# Mutating an antibody against a MerR family regulator

A methionine, with its flexible, oily side chain, sits among alanines and charged residues on a largely helical surface of the target, a MerR family transcriptional regulator from Nannocystis.

Target sequence, possibly a single domain: MSFPLTTEELAKMANLTVPTIREWRRLGLFVGIKTTKKGGSGGVRILWAASAADRVAEIVKLKGEGWGTDALREKFAAEARAWQNG

Starting antibody Fv: VH: EVQLVQSGAEVKKPGSSVKVSCKASGGTFRNLVISWVRQAPGQGLEWMGVIFIKVDLTNYAQKFQGRVTITADESTSTAYMELSSLRSEDTAVYYCARGRRLFLSFDSWGQGTLVTVSS VL: NFMLTQPHSVSESPGKTVTISCTRSSGSIGSSFVQWYQQRPGSAPTTVIYEDKKRPSGVPDRFSGSIDSSSNSASLTISGLKTEDEADYYCQSSSGGIKNVVFGGGTKLTVL

Predicted structure:
């Protein structure tokens, strides 16, 4: 499993801000998306699996269709459970 | 408007490699998202992989993992797809296509490059 | 991973309406945008519908796209059929374009 994206890069690919990505992570919208932490002299940074870009695209689409945060969180949590059990 | 112009047709032997070029014009090359899609004679479209040039991120369809390499050269505004260990089943027209914002649709296509793999 | 299933062929007379279906095998059709491409023989594909139902500039409004959650499918509808509409049509969806882009098998439209 590779983790090719910083939060800055993910935001740039999606034409979003870093605070937006961080807020969505805090709200549970990245459940099931793998991340890792890279420590160093500059502190801890989050690195994202490439599938994070796919999740961002889906969040943008569904929010544009009027989905609220709680509905999105439940959708993604249910999908993560299904893939774990399949 | 982004325009994509591909390299010419190639004839290759089994076991060799092919590298197809895709020169982009009209737009900022670094901001492009370029996919490669192939089509065997009489068959449907098959996605091979993508490059996000701005972040130098590639991702490949599992079927081609280990055989395909997608690259970009910003100095020439050209993307490349290299497919190795060619077999007769790789005979197809190979297209480059530009992905729209959020990587969801292909809104510009190259003219296609026929690659024929025969002994 | 999922598949998109289209009918192999459809035919209809000029002036009539045809609908081409695109059924998703697993996961919701609404979780990602669906595109439709037209491909005439010997030519590269061109986009006729993107983001489920939007038309690019230059595509006539007799082309429309729709999503049906109950059958987990998308549809391309072409009204006022013209002989120039005879082509292969492909639906396409992805989980964002980075992980796996899926095309339907294609539908040959014949205008009789």
């Amino acid at each position: 499993m590779s983790f090719p994206l910083t939060t800055e890069e993910l935001a740039k690919m999606a034409n979003l801000t870093v605070p937006t990505i961080r807020e969505w992570r805090r709200l549970g919208l990245f459940v099931g998306i793998k991340t890792t932490k890279k420590g160093g002299s500059g502190g801890v940074r989050i690195l994202w699996a490439a599938s994070a870009a796919d999740r961002v695209a889906e969040i943008v689409k569904l929010k544009g269709e009027g989905w609220g945060t709680d509905a999105l969180r439940e959708k993604f949590a249910a999908e993560a459970r299904a893939w774990q059990n399949g | 408007e982004v325009q994509l112009v591909q390299s010419g047709a190639e004839v290759k032997k089994p076991g060799s490699s092919v590298k197809v070029s895709c020169k982009a014009s009209g737009g900022t090359f670094r901001n492009l998202v370029i996919s490669w899609v192939r089509q065997a004679p009489g068959q449907g479209l098959e996605w091979m992989g993508v490059i996000f040039i701005k972040v130098d991120l590639t991702n490949y369809a599992q079927k081609f993992q280990g055989r395909v390499t997608i690259t970009a050269d910003e100095s020439t505004s050209t993307a490349y797809m290299e497919l190795s260990s060619l077999r007769s089943e790789d005979t197809a027209v190979y297209y480059c296509a530009r992905g729209r914002r959020l990587f969801l649709s292909f809104d510009s296509w190259g003219q296609g490059t026929l690659v024929t793999v025969s002994s | 991973n999922f598949m998109l299933t289209q009918p192999h062929s459809v035919s209809e007379s000029p002036g009539k309406t045809v609908t081409i279906s695109c059924t998703r095998s697993s996961g919701s059709i609404g979780s990602s945008f669906v595109q439709w491409y037209q491909q005439r023989p010997g030519s590269a594909p061109t986009t006729v519908i993107y983001e489920d139902k939007k038309r690019p500039s230059g595509v006539p409004d007799r082309f429309s796209g729709s999503i049906d959650s109950s059958s987990n499918s998308a549809s391309l509808t072409i009204s006022g059929l013209k002989t120039e509409d005879e082509a292969d049509y492909y639906c396409q969806s992805s989980s964002g374009g980075i992980k796996n882009v899926v095309f339907g098998g294609g539908t040959k439209l014949t205008v009789l």

Every structure here is computed, and each effect reflects a model's rating of the predicted interface rather than a measurement. Binder residues are marked HC (heavy chain) or LC (light chain) and numbered sequentially along each chain. Each trial mutates the template, meaning the best design so far.

## Trial 1: LC Phe33Trp/Lys99Phe

Q: What does more aromatic bulk in CDR-L1 and CDR-L3 do?

A: The predicted effect is neutral, and the template stays. LC Trp33 keeps target Lys61 and also reaches Val60. LC Phe99 shifts its packing from target Asp54 to Ala53, while its backbone still hydrogen-bonds to Asp54, suggesting that lysine's charge is dispensable.

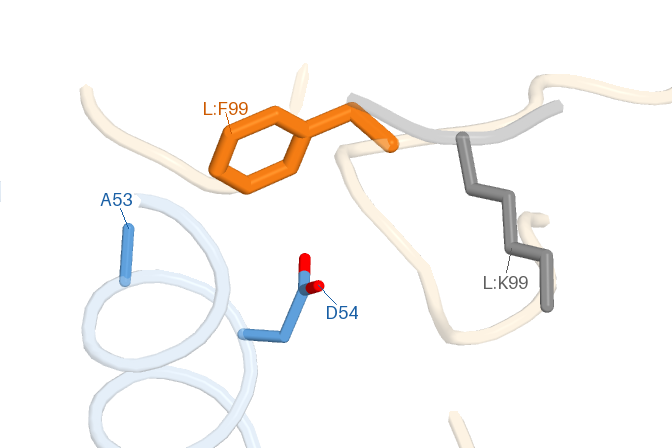
LC Lys99Phe near target Ala53 and Asp54 (blue), old side chain gray and new orange, with the old binder overlaid on the new pose. These views use one predicted model apiece and draw its polar contacts as dashes; the text follows the consensus of the predictions, so the two can differ.

## Trial 2: HC Phe103Leu / LC Ile98Ser

Q: How do smaller side chains in CDR-H3 and CDR-L3 fare?

A: The calculation strongly disfavors them. LC Ile98 rests against target Ala50 and Ala53 in the template, where HC Phe103 has no steady partner. The variant cannot be placed reliably, so lost hydrophobic packing is only a possible cause.

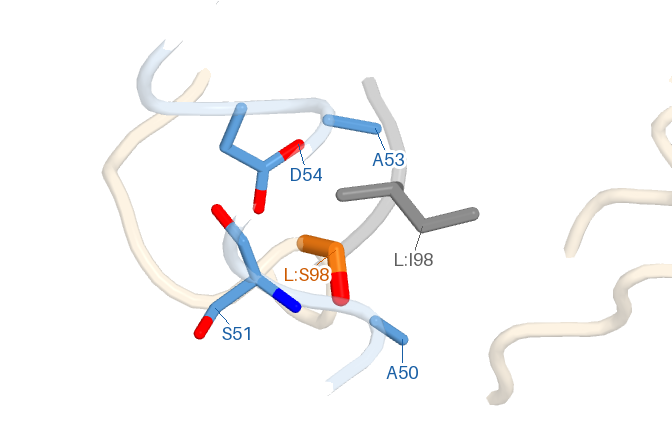
LC Ile98Ser overlaid on the template pose, near target Ala50, Ala53 and Asp54.

## Trial 3: HC Leu102His/Phe103Trp / LC Ser31Arg

Q: What follows from new rings in CDR-H3 and a charge in CDR-L1?

A: The predicted effect is strongly negative. In the template, HC Leu102 meets target Ala14, and LC Ser31 grazes target Glu58 and Lys61. Polar histidine may suit alanine poorly, but no dependable pose emerges to test this.

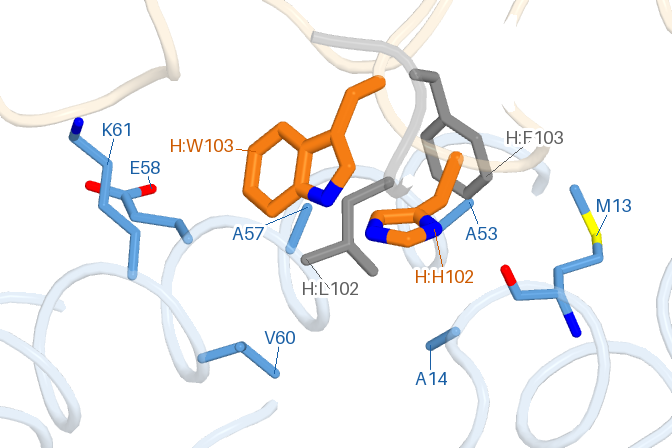
HC Leu102His/Phe103Trp with target Met13, Ala14, Ala57 and Val60.

## Trial 4: LC Phe33Trp/Ser95Gly

Q: What if the CDR-L1 tryptophan comes with a CDR-L3 glycine?

A: The calculation is indifferent, so the template stands. LC Trp33 lies against target Lys61 as phenylalanine does, and LC Gly95, like serine, only brushes target Asp54. LC Lys99 loses its backbone hydrogen bond to that aspartate without evident net cost.

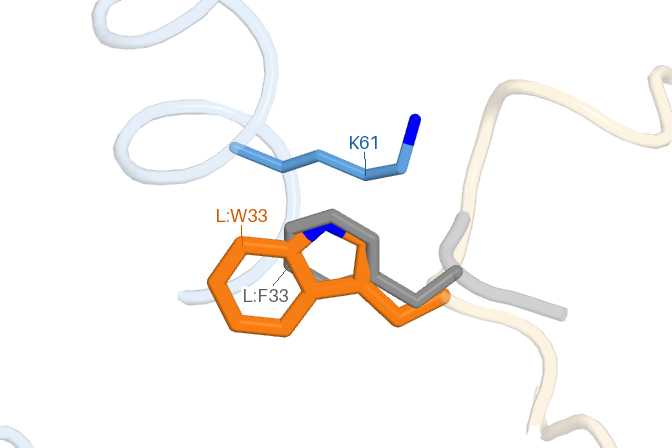
LC Phe33Trp beside target Lys61.

## Trial 5: LC Phe33Tyr/Lys99Tyr

Q: How does tyrosine fare at both positions?

A: The pair is disfavored by the calculation. In the template, LC Phe33 meets target Lys61 and LC Lys99 meets target Asp54; the variant's placement is uncertain. Since other rings are tolerated at both positions, an added hydroxyl is a likelier cause than bulk.

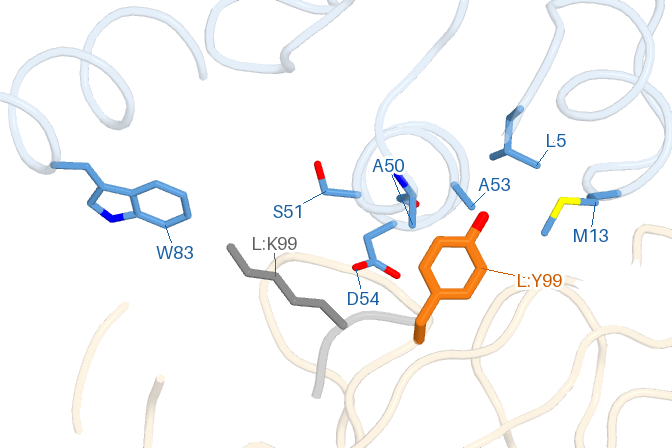
LC Lys99Tyr overlaid on the template pose, near target Met13, Ala53 and Asp54.

## Trial 6: HC Phe52Trp/Arg101Tyr / LC Gly96Ala

Q: What happens when CDR-H2, CDR-H3 and CDR-L3 change together?

A: A large negative effect is predicted. The template sets HC Phe52 against target Met13, HC Arg101 against target Asn15, and LC Gly96 lightly against target Asp54 and Ala57. Tryptophan or alanine might crowd the interface, though the variant has no trustworthy pose.

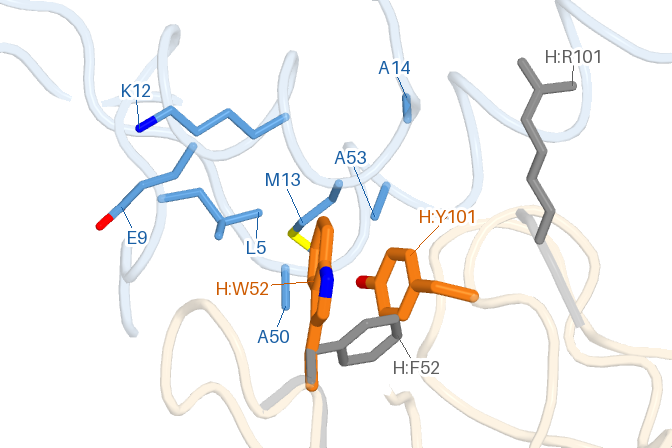
HC Phe52Trp/Arg101Tyr overlaid on the template pose, near target Glu9, Lys12, Met13 and Ala14.

## Trial 7: HC Leu102Tyr/Phe103Leu

Q: What if the aromatic and aliphatic side chains of CDR-H3 trade places?

A: The exchange is heavily disfavored by the calculation. It replaces the leucine touching target Ala14 and a phenylalanine without steady contacts. The new pose is unresolved, but tyrosine may be too bulky for leucine's place.

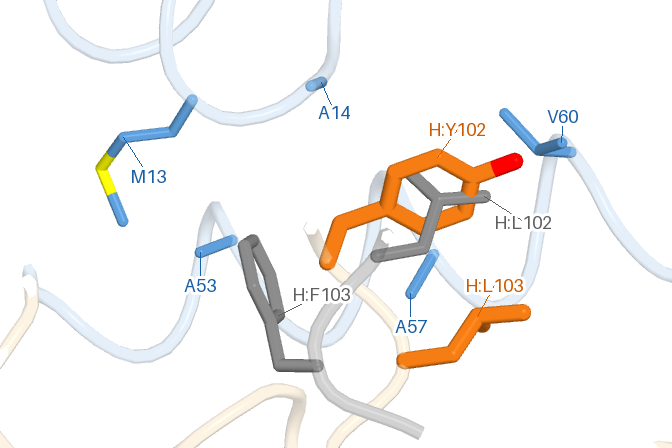
HC Leu102Tyr/Phe103Leu overlaid on the template pose, near target Ala14, Ala57 and Val60.

## Trial 8: HC Arg101Gly / LC Ser32Arg/Lys99Phe

Q: What comes of removing positive charges from both CDR3 loops and adding one to CDR-L1?

A: The predicted effect is positive, and this becomes the template. Where LC Ser32 only skims target Lys61, arginine packs against target Asp54, forms a salt bridge with it and hydrogen-bonds to its backbone. LC Phe99 leaves that aspartate for target Met13 and Ala53. HC Gly101 gives up target Asn15 and just grazes Met13, while LC Ile98 loses target Ala53 and its backbone bond to Asp54. The new charge pairing plausibly outweighs these losses, though no mutation is tested alone.

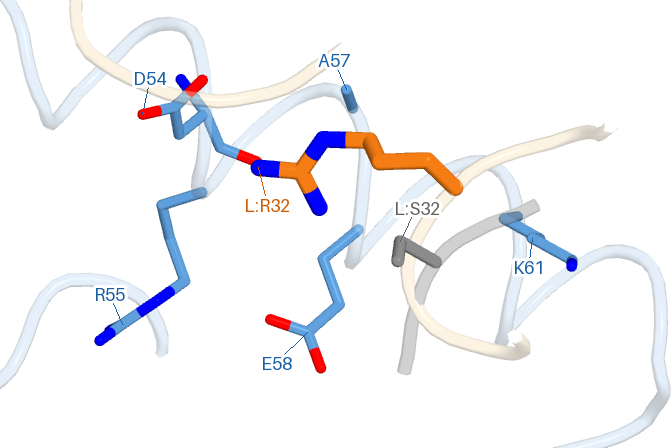
LC Ser32Arg with target Asp54, Glu58 and Lys61.

## Trial 9: HC Phe52Trp/Val55Tyr / LC Phe99Leu

Q: How does a bulkier CDR-H2 combine with a slimmer CDR-L3?

A: The calculation sharply disfavors the combination. All the replaced residues touch target Met13, with HC Val55 also meeting target Glu9 and LC Phe99 target Ala53. Crowding around the methionine is conceivable, but the variant's contacts cannot be established.

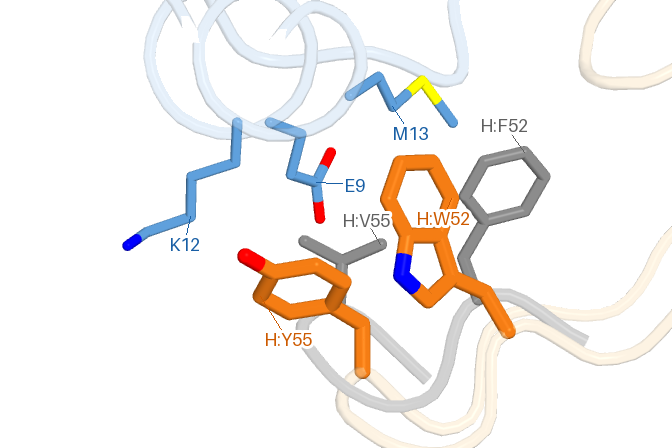
HC Phe52Trp/Val55Tyr with target Glu9, Lys12 and Met13.

## Trial 10: HC Phe52Tyr/Leu102Phe

Q: What do a hydroxyl in CDR-H2 and a ring in CDR-H3 bring?

A: Their predicted effect is negative. HC Tyr52 retains target Met13. HC Leu102 now nestles among target Met13, Ala14, Ala53, Val56 and Ala57, whereas phenylalanine loses Met13 and Ala53. A branched side chain seems to fit this hydrophobic patch better than a flat ring.

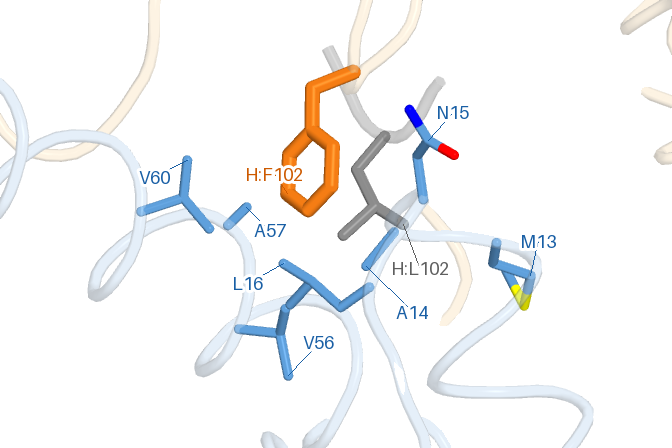
HC Leu102Phe with target Met13, Ala14, Val56 and Ala57.

## Trial 11: HC Phe103Pro / LC Ile98Thr

Q: How do proline in CDR-H3 and threonine in CDR-L3 fare?

A: They are strongly disfavored by the calculation. In this template, HC Phe103 covers target Ala57 and Val60, and LC Ile98 meets target Ala50. Reduced hydrophobic surface or a loop bent by proline could be responsible; no reliable pose distinguishes them.

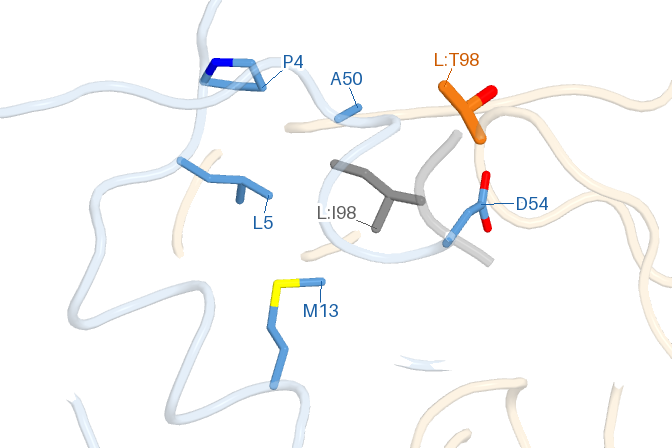
LC Ile98Thr with target Leu5, Ala50 and Asp54.

## Trial 12: HC Asn59Met / LC Ser95Gly

Q: What results from replacing polar side chains in CDR-H2 and CDR-L3?

A: The calculation favors the pair, making it the new template. Unlike asparagine, HC Met59 lightly touches target Met13 and Ala50, while LC Gly95 still brushes target Asp54. LC Arg32 gains packing with target Glu58, but HC Lys54 loses target Lys12 and LC Ile98 loses target Ala50. Methionine may suit its nonpolar neighbors, yet these mixed changes do not clearly explain the gain.

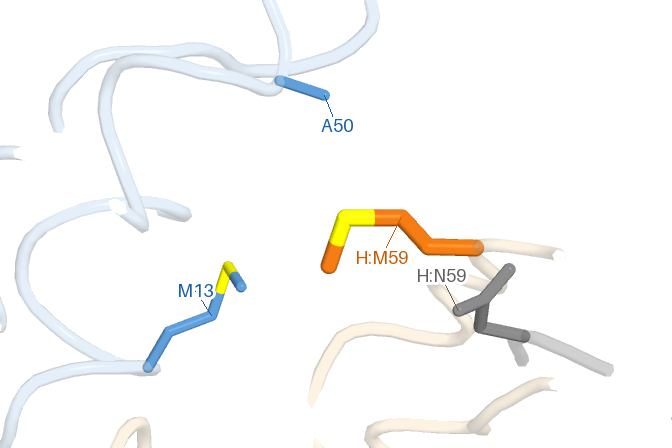
HC Asn59Met with target Met13 and Ala50.

## Trial 13: HC Phe52Tyr/Leu57Ile

Q: What do these conservative CDR-H2 mutations do?

A: A positive effect is predicted, and both enter the template. HC Tyr52 stays on target Met13. HC Ile57 keeps target Leu5 and Met13 and adds Glu9, while HC Met59 settles against target Ala50. Isoleucine's different branching may tighten the fit, though tyrosine could also contribute.

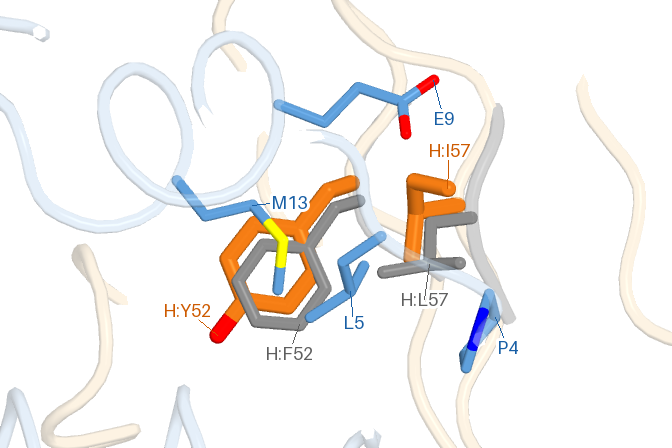
HC Phe52Tyr/Leu57Ile with target Leu5, Glu9 and Met13.

## Trial 14: HC Tyr52Trp / LC Gly96Thr/Phe99His

Q: What if a larger CDR-H2 ring accompanies a more polar CDR-L3?

A: The predicted effect is large and negative. LC His99 keeps target Ala53 and adds packing and hydrogen bonds with Asp54 and Ala50, bonding to the latter's backbone. HC Trp52 still meets target Met13, and LC Thr96 still grazes target Asp54. However, HC Ile57 loses the methionine, and LC Gly97 loses its backbone bond to the aspartate. The new bonds may not repay these losses and the cost of burying polar groups.

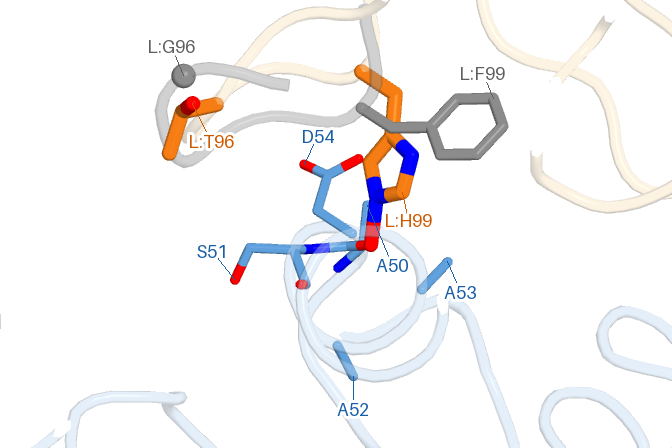
LC Gly96Thr/Phe99His with target Ala50, Ala53 and Asp54.

## Trial 15: HC Gly101Arg / LC Ser31Met/Phe33Met

Q: What happens when arginine returns to CDR-H3 and methionines enter CDR-L1?

A: The calculation strongly disfavors this set. HC Arg101 replaces glycine's glancing contacts with a hydrogen bond to the backbone of target Ala14. LC Met31 extends beyond target Glu58 to Leu62, Lys75 and Phe76, and LC Met33 keeps target Lys61. Meanwhile, HC Ile57 loses target Met13, and LC Arg32 loses its hydrogen bonds to target Lys61 and the Asp54 backbone. The added contacts appear to displace more useful ones.

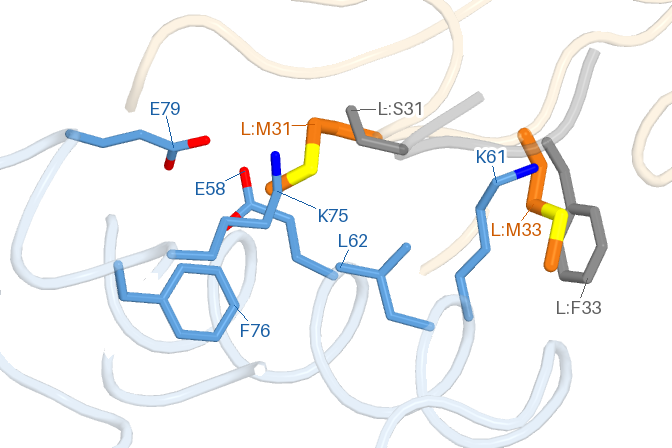
LC Ser31Met/Phe33Met with target Glu58, Lys61, Leu62, Lys75 and Phe76.

## HC Phe52Tyr/Leu57Ile/Asn59Met/Arg101Gly / LC Ser32Arg/Ser95Gly/Lys99Phe

The best design combines the mutations of trials 8, 12 and 13. The calculation strongly favors it over the start and predicts its interface with confidence.

Final sequence: VH: EVQLVQSGAEVKKPGSSVKVSCKASGGTFRNLVISWVRQAPGQGLEWMGVIYIKVDITMYAQKFQGRVTITADESTSTAYMELSSLRSEDTAVYYCARGRGLFLSFDSWGQGTLVTVSS VL: NFMLTQPHSVSESPGKTVTISCTRSSGSIGSRFVQWYQQRPGSAPTTVIYEDKKRPSGVPDRFSGSIDSSSNSASLTISGLKTEDEADYYCQSSGGGIFNVVFGGGTKLTVL

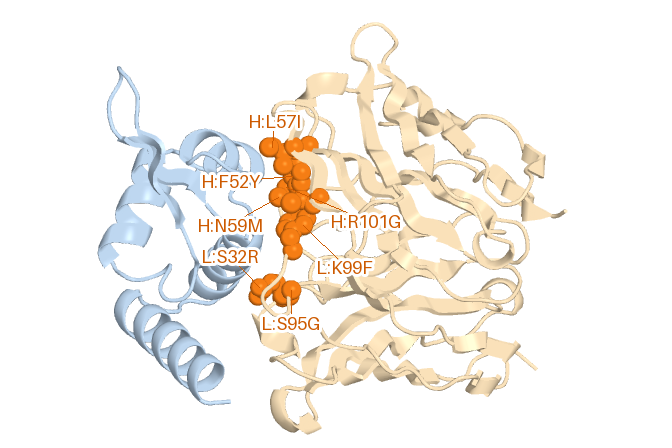
The final complex, with the target pale blue, the binder pale orange and side chains that differ from the start as orange spheres.

## What this target wants

The predictions favor close-fitting hydrophobic cover around target Met13: a single ring at HC 52, isoleucine at HC 57 and leucine at HC 102. Flanking these, HC Met59 meets target Leu5 and Ala50, HC Phe103 covers target Ala57 and Val60, and LC Phe99 meets target Ala53.

Along the charged stretch, they favor complementary partners. LC Arg32 forms salt bridges with target Asp54 and Glu58, while the unmutated LC Asp52 pairs with target Lys61, which LC Phe33 also contacts.

The predictions disfavor designs with tryptophan at HC 52, rings at HC 102, replacements for HC Phe103, small polar residues at LC 98, polar rings at LC 99, or side chains added at LC Gly96, although each is tested only alongside other mutations. They also favor preserving the contacts with target Met13 and Asp54 over adding new ones at their expense.